# Substitutions in a nanobody against a small peptidoglycan-associated lipoprotein

The target was the small peptidoglycan-associated lipoprotein from *Salipaludibacillus*.

Target sequence: MSRMLLIIFMSSCFYLTSCGSQAIVSNYPFLDTDGEEDTAVTILFSDDHDYSTENNYYDALIDVQQKHPNKLSNVNIVSQTDTELVQFYEIEQFPTLLLVDDLEVMLRIEGEKDVTSIYSKLDSTVKKQQERSS

Starting nanobody, numbered sequentially along the chain: QVQLQESGGGLVQPGGSLRLSCTASESSFIIQEMGWYRQISGKERELVARITNPNTSIDYSDSVKGRFTITRDNTKNTVYLQMNSLKRGDTAVYYCNAKLITYSGREEIWGQGTQVTVSS

Here is the predicted structure of the unmutated complex.
């Protein structure tokens, strides 16, 4: 799955979008898992002015990490001021949580949510990825 | 309670190398930053190297640039400090430090320290 996405991005390199994917990994090396098939890249887009809306995301992420060890990367917390990555993933609300595999968004959760809702979506996404790998 | 387990210290001759490792226990946290500080006898604790989320920003003190390399294994909550070309002035207790998010909120924790001695 993830290596096919790299081929798709490379094949459209003659279009503006594919050239952006090479540049984005150069500036954000944490996006390149280098063949870690069982580990999704976890990104939380954060509002530097108010962290209080993010607590439920952190609690849910900790819960999922305990349930599914080594299935999620450490959380990469990205400021709303990082305009390059915010634009690349088209982030319009904060907080926003992404799970990403080879730059492809597998899960997007936007805005203030309760812990149970965030956990359920994370847990379901991790389980689907495991089933596809088996 | 999250704890940091340090290893890799010891006695080495000038010009030698050591590799320190530091592992955060359990998975009940989110790591924002990990790094190494040192306390040279008679001096205050000072930064050696740190790695910060999300862009893997790395800061080195001037005294170690080019000789020390910090790396992180995100899958094991582990940070490494490769120390090359060691000098007698690098003799210190080296402390692992982590800035974390836990169920209790944002926390900073320290390891117990590991002695590095550079002597002939």

All structures and binding outcomes described here were predicted by computer, not measured.

## Step 1: Positions 30 and 103

The first variant changed binder isoleucine 30 to valine and tyrosine 103 to leucine. Ile30, in CDR1, lay against target Tyr58, Leu61, Ile62 and Val75. Tyr103, in CDR3, rested on target Asp59, Ile62 and Asp63 and hydrogen-bonded to Asp63 and Gln66.

The pair scored far below the starting design. No reliable complex emerged, so the cause was uncertain, though trimming a hydrophobic contact while removing a hydroxyl could have weakened two anchors at once.

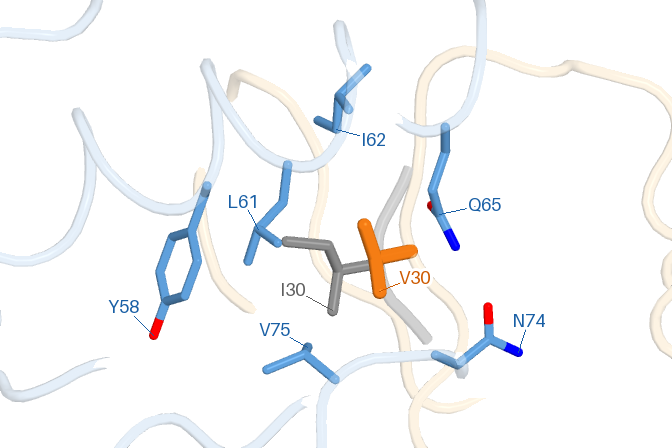
Isoleucine 30 to valine, with the old side chain gray, the new one orange, and target residues including Tyr58, Leu61, Ile62 and Val75 blue. Dashes in these pictures mark polar contacts in a single prediction; a bond that most other predictions lack is treated as absent in the text.

## Step 2: Position 103

Changing tyrosine 103 to threonine removed only the binder ring that lay along the target helix from Asp59 to Gln66.

Predicted affinity decreased, and the starting design remained the running best. Thr103 merely grazed target Ile62. It was probably too short to cover the helix or bring its hydroxyl to Asp63.

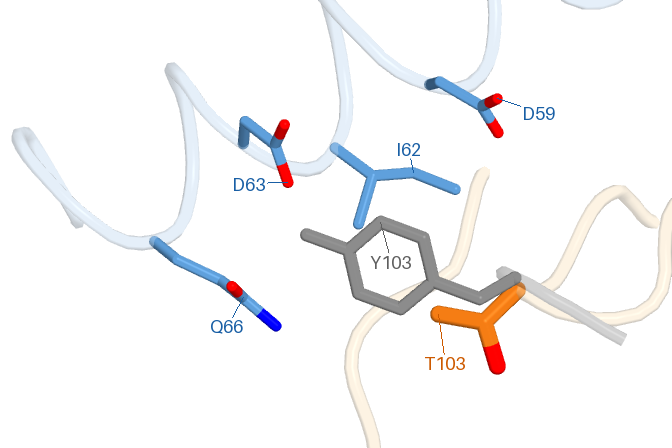
Tyrosine 103 to threonine, with target Asp59, Ile62, Asp63 and Gln66.

## Step 3: Positions 32 and 53

This step combined glutamine 32 to lysine in CDR1 with asparagine 53 to isoleucine in CDR2. Gln32 touched target Ile77, and Asn53 hydrogen-bonded to the backbone of target Val75.

The combination was computed to be very unfavorable and could not be placed convincingly on the target. A charge beside a hydrophobic residue, the loss of a polar group facing the strand, or both might have been responsible.

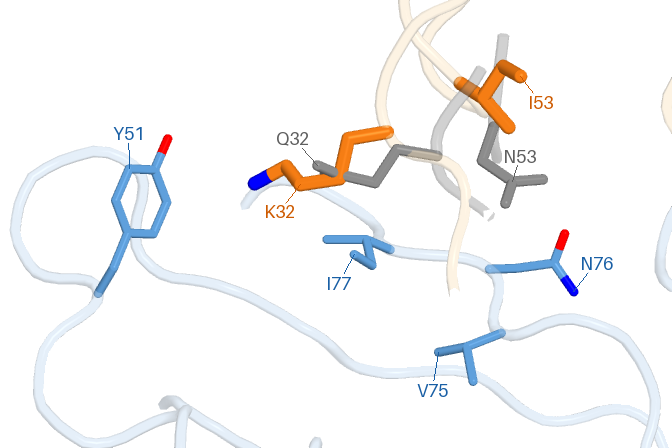
Glutamine 32 to lysine and asparagine 53 to isoleucine, with target Tyr51, Val75, Asn76 and Ile77.

## Step 4: Position 32

A single substitution, glutamine 32 to leucine, replaced the binder amide that sat against target Ile77.

Predicted affinity increased, and this variant became the running best. Leu32 kept the contact, and its nonpolar side chain probably suited that partner better. Elsewhere, binder Arg106 gained a hydrogen bond to target Ser46 and packing against Tyr58, while the backbone of binder Phe29 bonded to target Gln65. Binder Ile30 left target Tyr58, so some of the benefit may have come from the interface resettling.

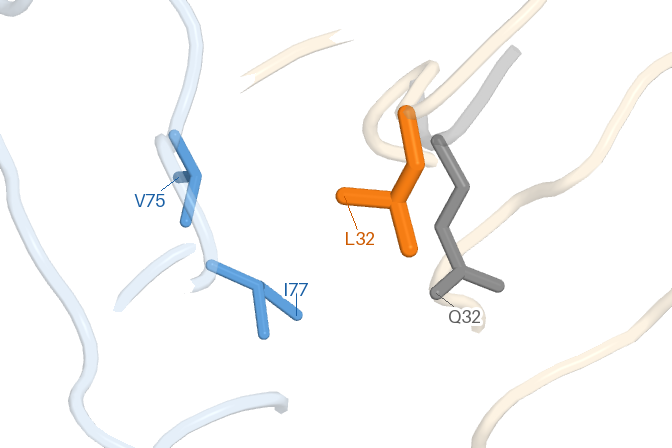
Glutamine 32 to leucine, with target Val75 and Ile77.

## Step 5: Positions 101 and 103

CDR3 received isoleucine 101 to proline and tyrosine 103 to tryptophan. Ile101 leaned on target Tyr58, while Tyr103 covered target Asp59 and Ile62 and bonded to Asp63.

The variant scored far below the running best. Pro101 still reached Tyr58, but Trp103 found no lasting partner, and the binder shifted, losing hydrogen bonds to target Ser46, Gln65 and Gln66. Either proline's backbone restriction or the larger ring could have displaced the loop.

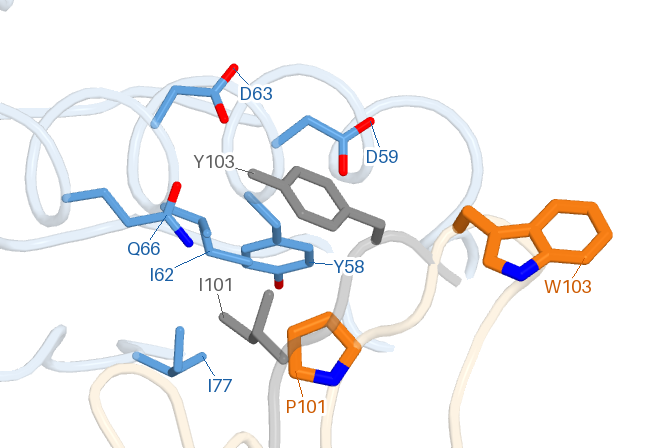
Isoleucine 101 to proline and tyrosine 103 to tryptophan, with target residues including Tyr58, Asp59, Ile62 and Asp63.

## Step 6: Positions 53 and 106

Next came asparagine 53 to tyrosine with arginine 106 to valine. Binder Asn53 bonded to the backbone of target Val75. Arg106, in CDR3, hydrogen-bonded to target Ser46 and Tyr58, lay against Tyr51, Tyr58 and Ile77, and formed a salt bridge with Glu54.

Predicted affinity decreased sharply. Val106 held no consistent contact, and Tyr53 only brushed target Asn74. Losing the arginine's network was a likely cause, although the tyrosine could have contributed.

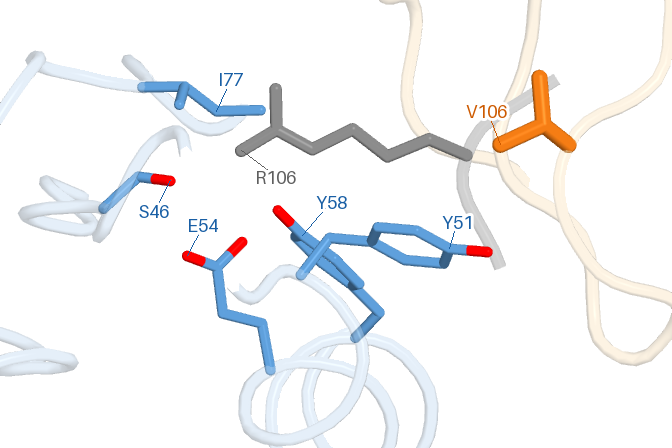
Arginine 106 to valine, with target Ser46, Tyr51, Glu54, Tyr58 and Ile77.

## Step 7: Position 55

In CDR2, asparagine 55 to serine shortened a residue that only skimmed target Pro29 and Phe30.

The substitution was predicted to be harmless but no real gain, and it was not kept. Ser55 had no regular partner. Binder Ile30 picked up target Tyr58 and Ile77, and binder Asn53 bonded to target Asn74, while Arg106 lost part of its network, including the salt bridge. These changes may have roughly cancelled.

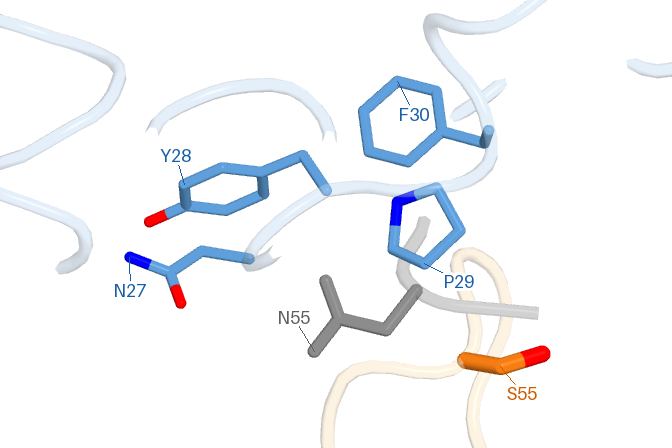
Asparagine 55 to serine, with target Asn27, Tyr28, Pro29 and Phe30.

## Step 8: Positions 55 and 105

Asparagine 55 to serine recurred, now with glycine 105 to glutamine in CDR3. Both original residues made only glancing contacts, the asparagine with target Pro29 and Phe30 and the glycine with target Asn55 and Tyr58.

This pair was computed to be unfavorable. Neither new side chain settled on the target, and binder Leu32 lost target Ile77. Since the serine alone had been neutral, suspicion fell on Gln105, perhaps because the loop needed glycine's flexibility.

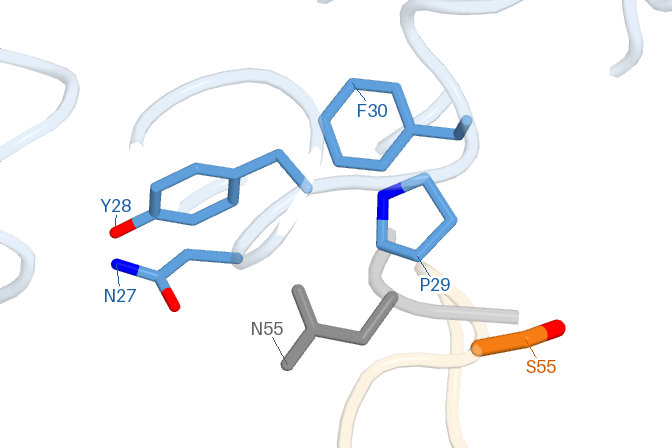
Asparagine 55 to serine in the paired variant, with target Asn27 through Phe30.

## Step 9: Position 106

Arginine 106 to lysine preserved the positive charge of the binder residue that engaged target Ser46, Tyr51, Glu54, Tyr58 and Ile77.

The substitution was predicted to be very harmful. Lys106 maintained none of those contacts, and binder Phe29 lost its bond to target Gln65. Charge alone was apparently insufficient: arginine's flat guanidinium can donate hydrogen bonds in several directions while lying against aromatic rings, which lysine's amine does less well.

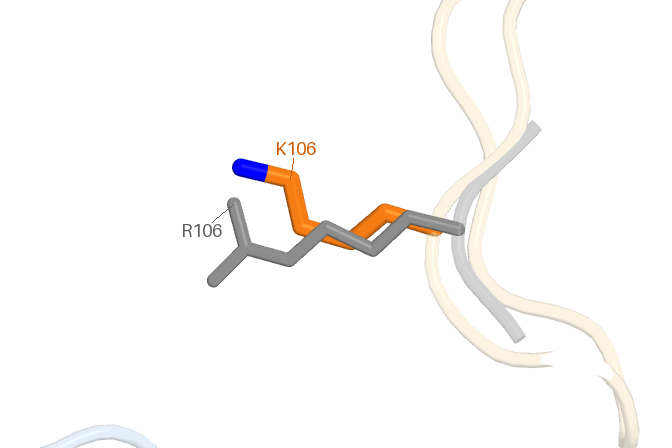
Arginine 106 to lysine, with the earlier binder overlaid on the new pose and no target residue near enough to draw.

## Step 10: Positions 53 and 54

CDR2 was altered by asparagine 53 to glycine and proline 54 to glycine. Asn53 bonded to the backbone of target Val75, whereas Pro54 had no persistent contact in the running best.

The pair scored above the running best and replaced it. The glycines lightly touched the target, Gly53 at Phe30, Asn74 and Asn76, and Gly54 at Ser73 and Asn74. Binder Ile30 gained target Gln65, and binder Ile101 gained target Ile77. A smaller, more flexible loop may have let its neighbors seat better, though neither glycine could be credited separately.

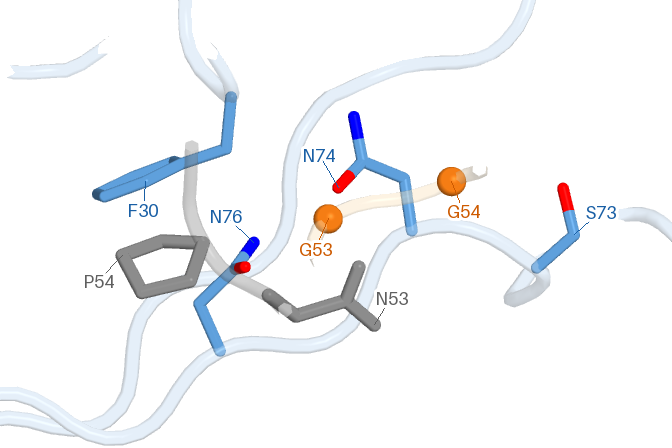
Asparagine 53 and proline 54 to glycine, with the earlier binder overlaid on the new pose beside target Phe30, Ser73, Asn74 and Asn76.

## Step 11: Position 106

Arginine 106 to asparagine put a short, neutral amide where the binder had reached target Ser46, Tyr51, Glu54, Tyr58 and Ile77.

A large decrease in predicted affinity followed. Asn106 made no stable contact, and the binder moved, losing hydrogen bonds to target Gln65 and Gln66 as its framework formed others with target Asn74 and Asn76. Asparagine probably lacked both the reach and the charge for this site.

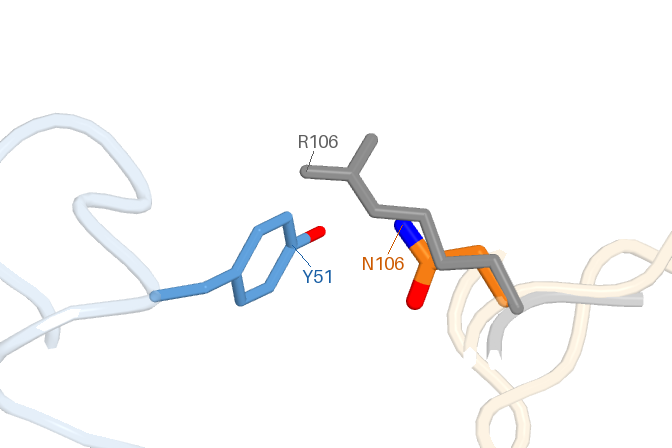
Arginine 106 to asparagine, with the earlier binder overlaid on the new pose beside target Tyr51.

## Step 12: Positions 54 and 106

Here glycine 54 to histidine accompanied arginine 106 to asparagine. Binder Gly54 had brushed target Ser73 and Asn74, and Arg106 had held its network around target Glu54.

The result was computed to be strongly unfavorable, with no dependable binding arrangement. The asparagine alone had already been very costly, so little could be inferred about the histidine.

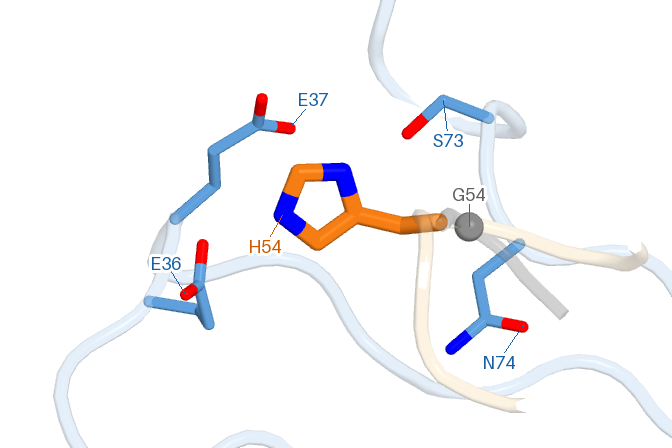
Glycine 54 to histidine, overlaid on the earlier pose with target Glu36, Glu37, Ser73 and Asn74.

## Step 13: Positions 32 and 57

This variant carried leucine 32 to isoleucine and serine 57 to leucine. Binder Leu32 rested on target Val75 and Ile77, while Ser57, in CDR2, just reached target Pro29 and Phe30.

It scored below the running best. Ile32 kept the same partners, Leu57 packed against Pro29 and Phe30, and binder Thr56 added contacts with that same target pair. The contacts did not explain the decline.

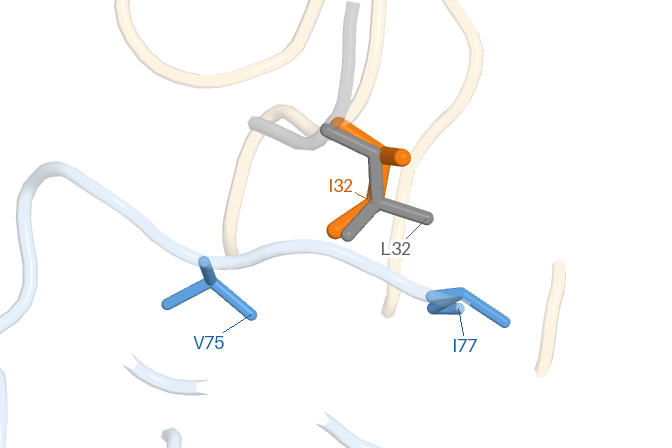
Leucine 32 to isoleucine, with target Val75 and Ile77.

## Step 14: Position 101

Isoleucine 101 to glycine removed the CDR3 side chain that touched both target Tyr58 and Ile77.

Predicted affinity decreased steeply, and the binder's placement became uncertain. Glycine probably left a hydrophobic gap between the target's helix and strand, and it may also have loosened CDR3.

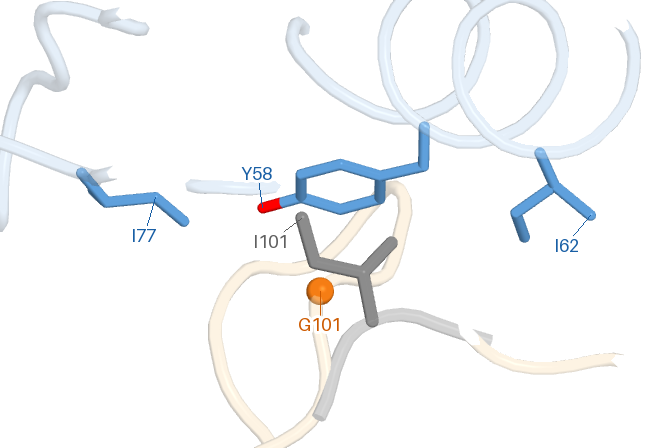
Isoleucine 101 to glycine, overlaid on the earlier pose with target Tyr58, Ile62 and Ile77.

## Step 15: Positions 52 and 101

Threonine 52 to serine in CDR2 was paired with isoleucine 101 to leucine. Thr52 had no regular target partner, and Ile101 spanned target Tyr58 and Ile77.

Together they were predicted to be helpful, and both entered the running best. Ser52 remained without a steady contact, and Leu101 packed against Tyr58 alone. Binder Arg106 gained a hydrogen bond to target Tyr51, and framework Thr75 met target Asn70. Leucine's different branching may have helped the arginine settle, but an indirect effect of the serine was also possible.

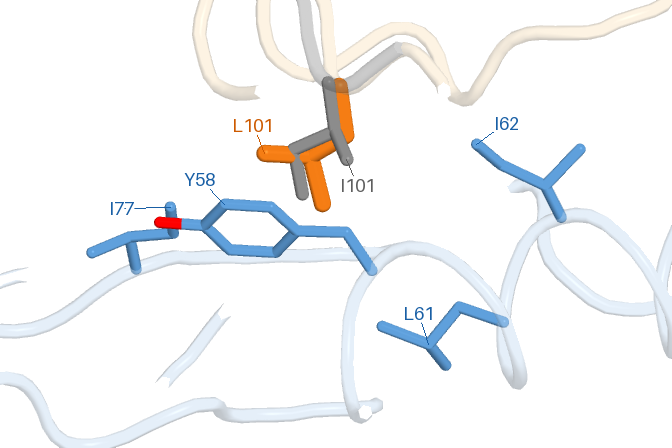
Isoleucine 101 to leucine, with target Tyr58, Leu61, Ile62 and Ile77.

## Step 16: Position 101

Leucine 101 to tyrosine introduced an aromatic ring at the binder position resting on target Tyr58.

This was computed to be very unfavorable. Tyr101 touched target Asn55, Tyr58, Asp59 and Ile62 and hydrogen-bonded to Asp59, but the binder shifted, and its Ile30 lost target Leu61 and Gln65. The ring seemed too large, gaining local contacts at the expense of the surrounding fit.

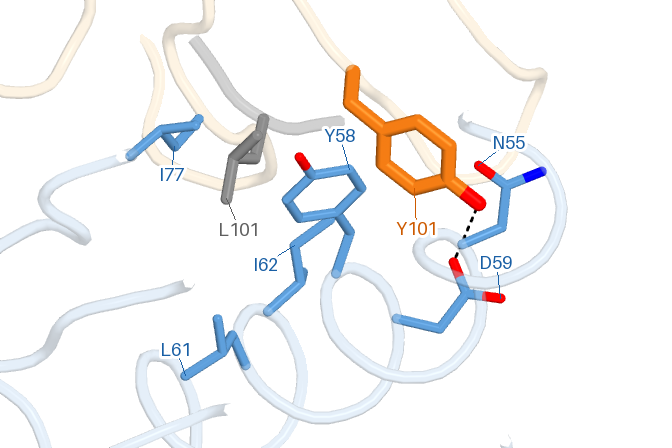
Leucine 101 to tyrosine, with target residues including Asn55, Tyr58, Asp59 and Ile62.

## Step 17: Positions 53 and 103

The substitutions were glycine 53 to histidine and tyrosine 103 to leucine. Binder Gly53 grazed target Phe30, Ser73, Asn74 and Asn76, while Tyr103 lay on target Asp59 and Ile62 and bonded to Asp63.

The variant scored far below the running best and yielded no trustworthy complex. Histidine may have crowded the strand, and leucine could not supply tyrosine's hydrogen bond, but their effects were not separable.

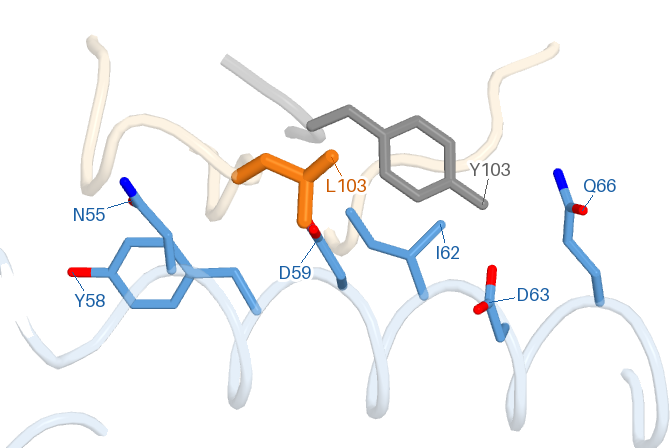
Tyrosine 103 to leucine, overlaid on the earlier pose with target residues including Asp59, Ile62 and Asp63.

## Step 18: Positions 53 and 101

Glycine 53 to serine came with a reversion, leucine 101 to isoleucine. Binder Gly53 sat lightly against target Phe30, Ser73, Asn74 and Asn76, and Leu101 against target Tyr58.

The pair was predicted to be harmful and was not kept. Ser53 hydrogen-bonded to the backbone of target Ser73 and Val75, and Ile101 regained target Ile77. However, binder Ile30 lost target Leu72, and Arg106 lost its bond to target Tyr51. That bond had appeared and disappeared with Leu101, suggesting a link, although no variant isolated it.

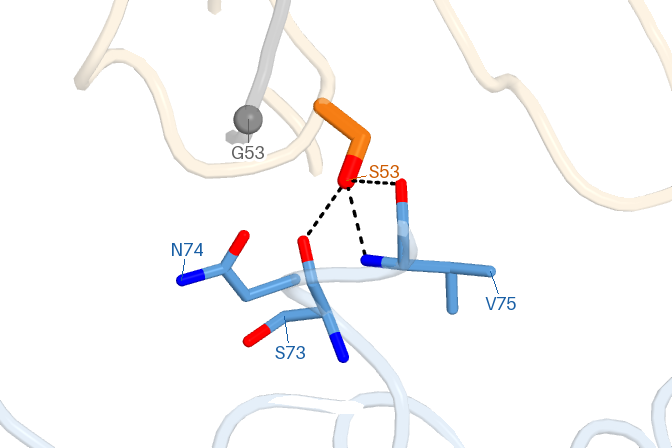
Glycine 53 to serine, with the earlier binder overlaid on the new pose beside target Ser73, Asn74 and Val75.

## The resulting design

The best design overall came from step 15. It carried glutamine 32 to leucine, threonine 52 to serine, asparagine 53 to glycine, proline 54 to glycine and isoleucine 101 to leucine. It scored far above the starting nanobody, and its interface was predicted with confidence.

Final sequence: QVQLQESGGGLVQPGGSLRLSCTASESSFIILEMGWYRQISGKERELVARISGGNTSIDYSDSVKGRFTITRDNTKNTVYLQMNSLKRGDTAVYYCNAKLLTYSGREEIWGQGTQVTVSS

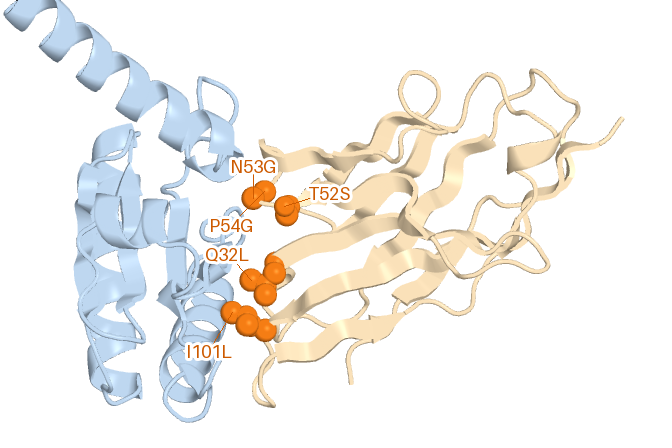
The whole final complex, with the target pale blue, the binder pale orange, and side chains that differ from the start as orange spheres.

## What this target wants from a binder

The predictions favored arginine at binder position 106, where it paired with target Glu54, hydrogen-bonded to Ser46, Tyr51 and Tyr58, and packed against both tyrosines and Ile77. They also favored tyrosine at 103, lying along the target helix and bonding to Asp63.

The hydrophobic surface formed by the target's helix and strand was best matched by medium-sized aliphatic side chains. Binder Leu32 covered target Val75 and Ile77, and Leu101 met target Tyr58. Binder Ile30, never varied alone, contacted target Leu61, Ile62, Gln65, Leu72 and Val75. Beside it, binder Ser28 and the Phe29 backbone hydrogen-bonded to target Gln66 and Gln65, respectively. In CDR2, the predictions preferred glycines at 53 and 54 as a pair, with Gly54 finally bonding backbone to backbone with target Ser73.

The predictions argued against replacing Arg106, even with lysine, shortening Tyr103 to threonine, or putting glycine or tyrosine at 101. Larger residues at 53 and 105 were also suspect, though tested only in combination. Added contacts did not reliably raise predicted affinity, particularly when they came at the cost of existing ones made by CDR1 and CDR3.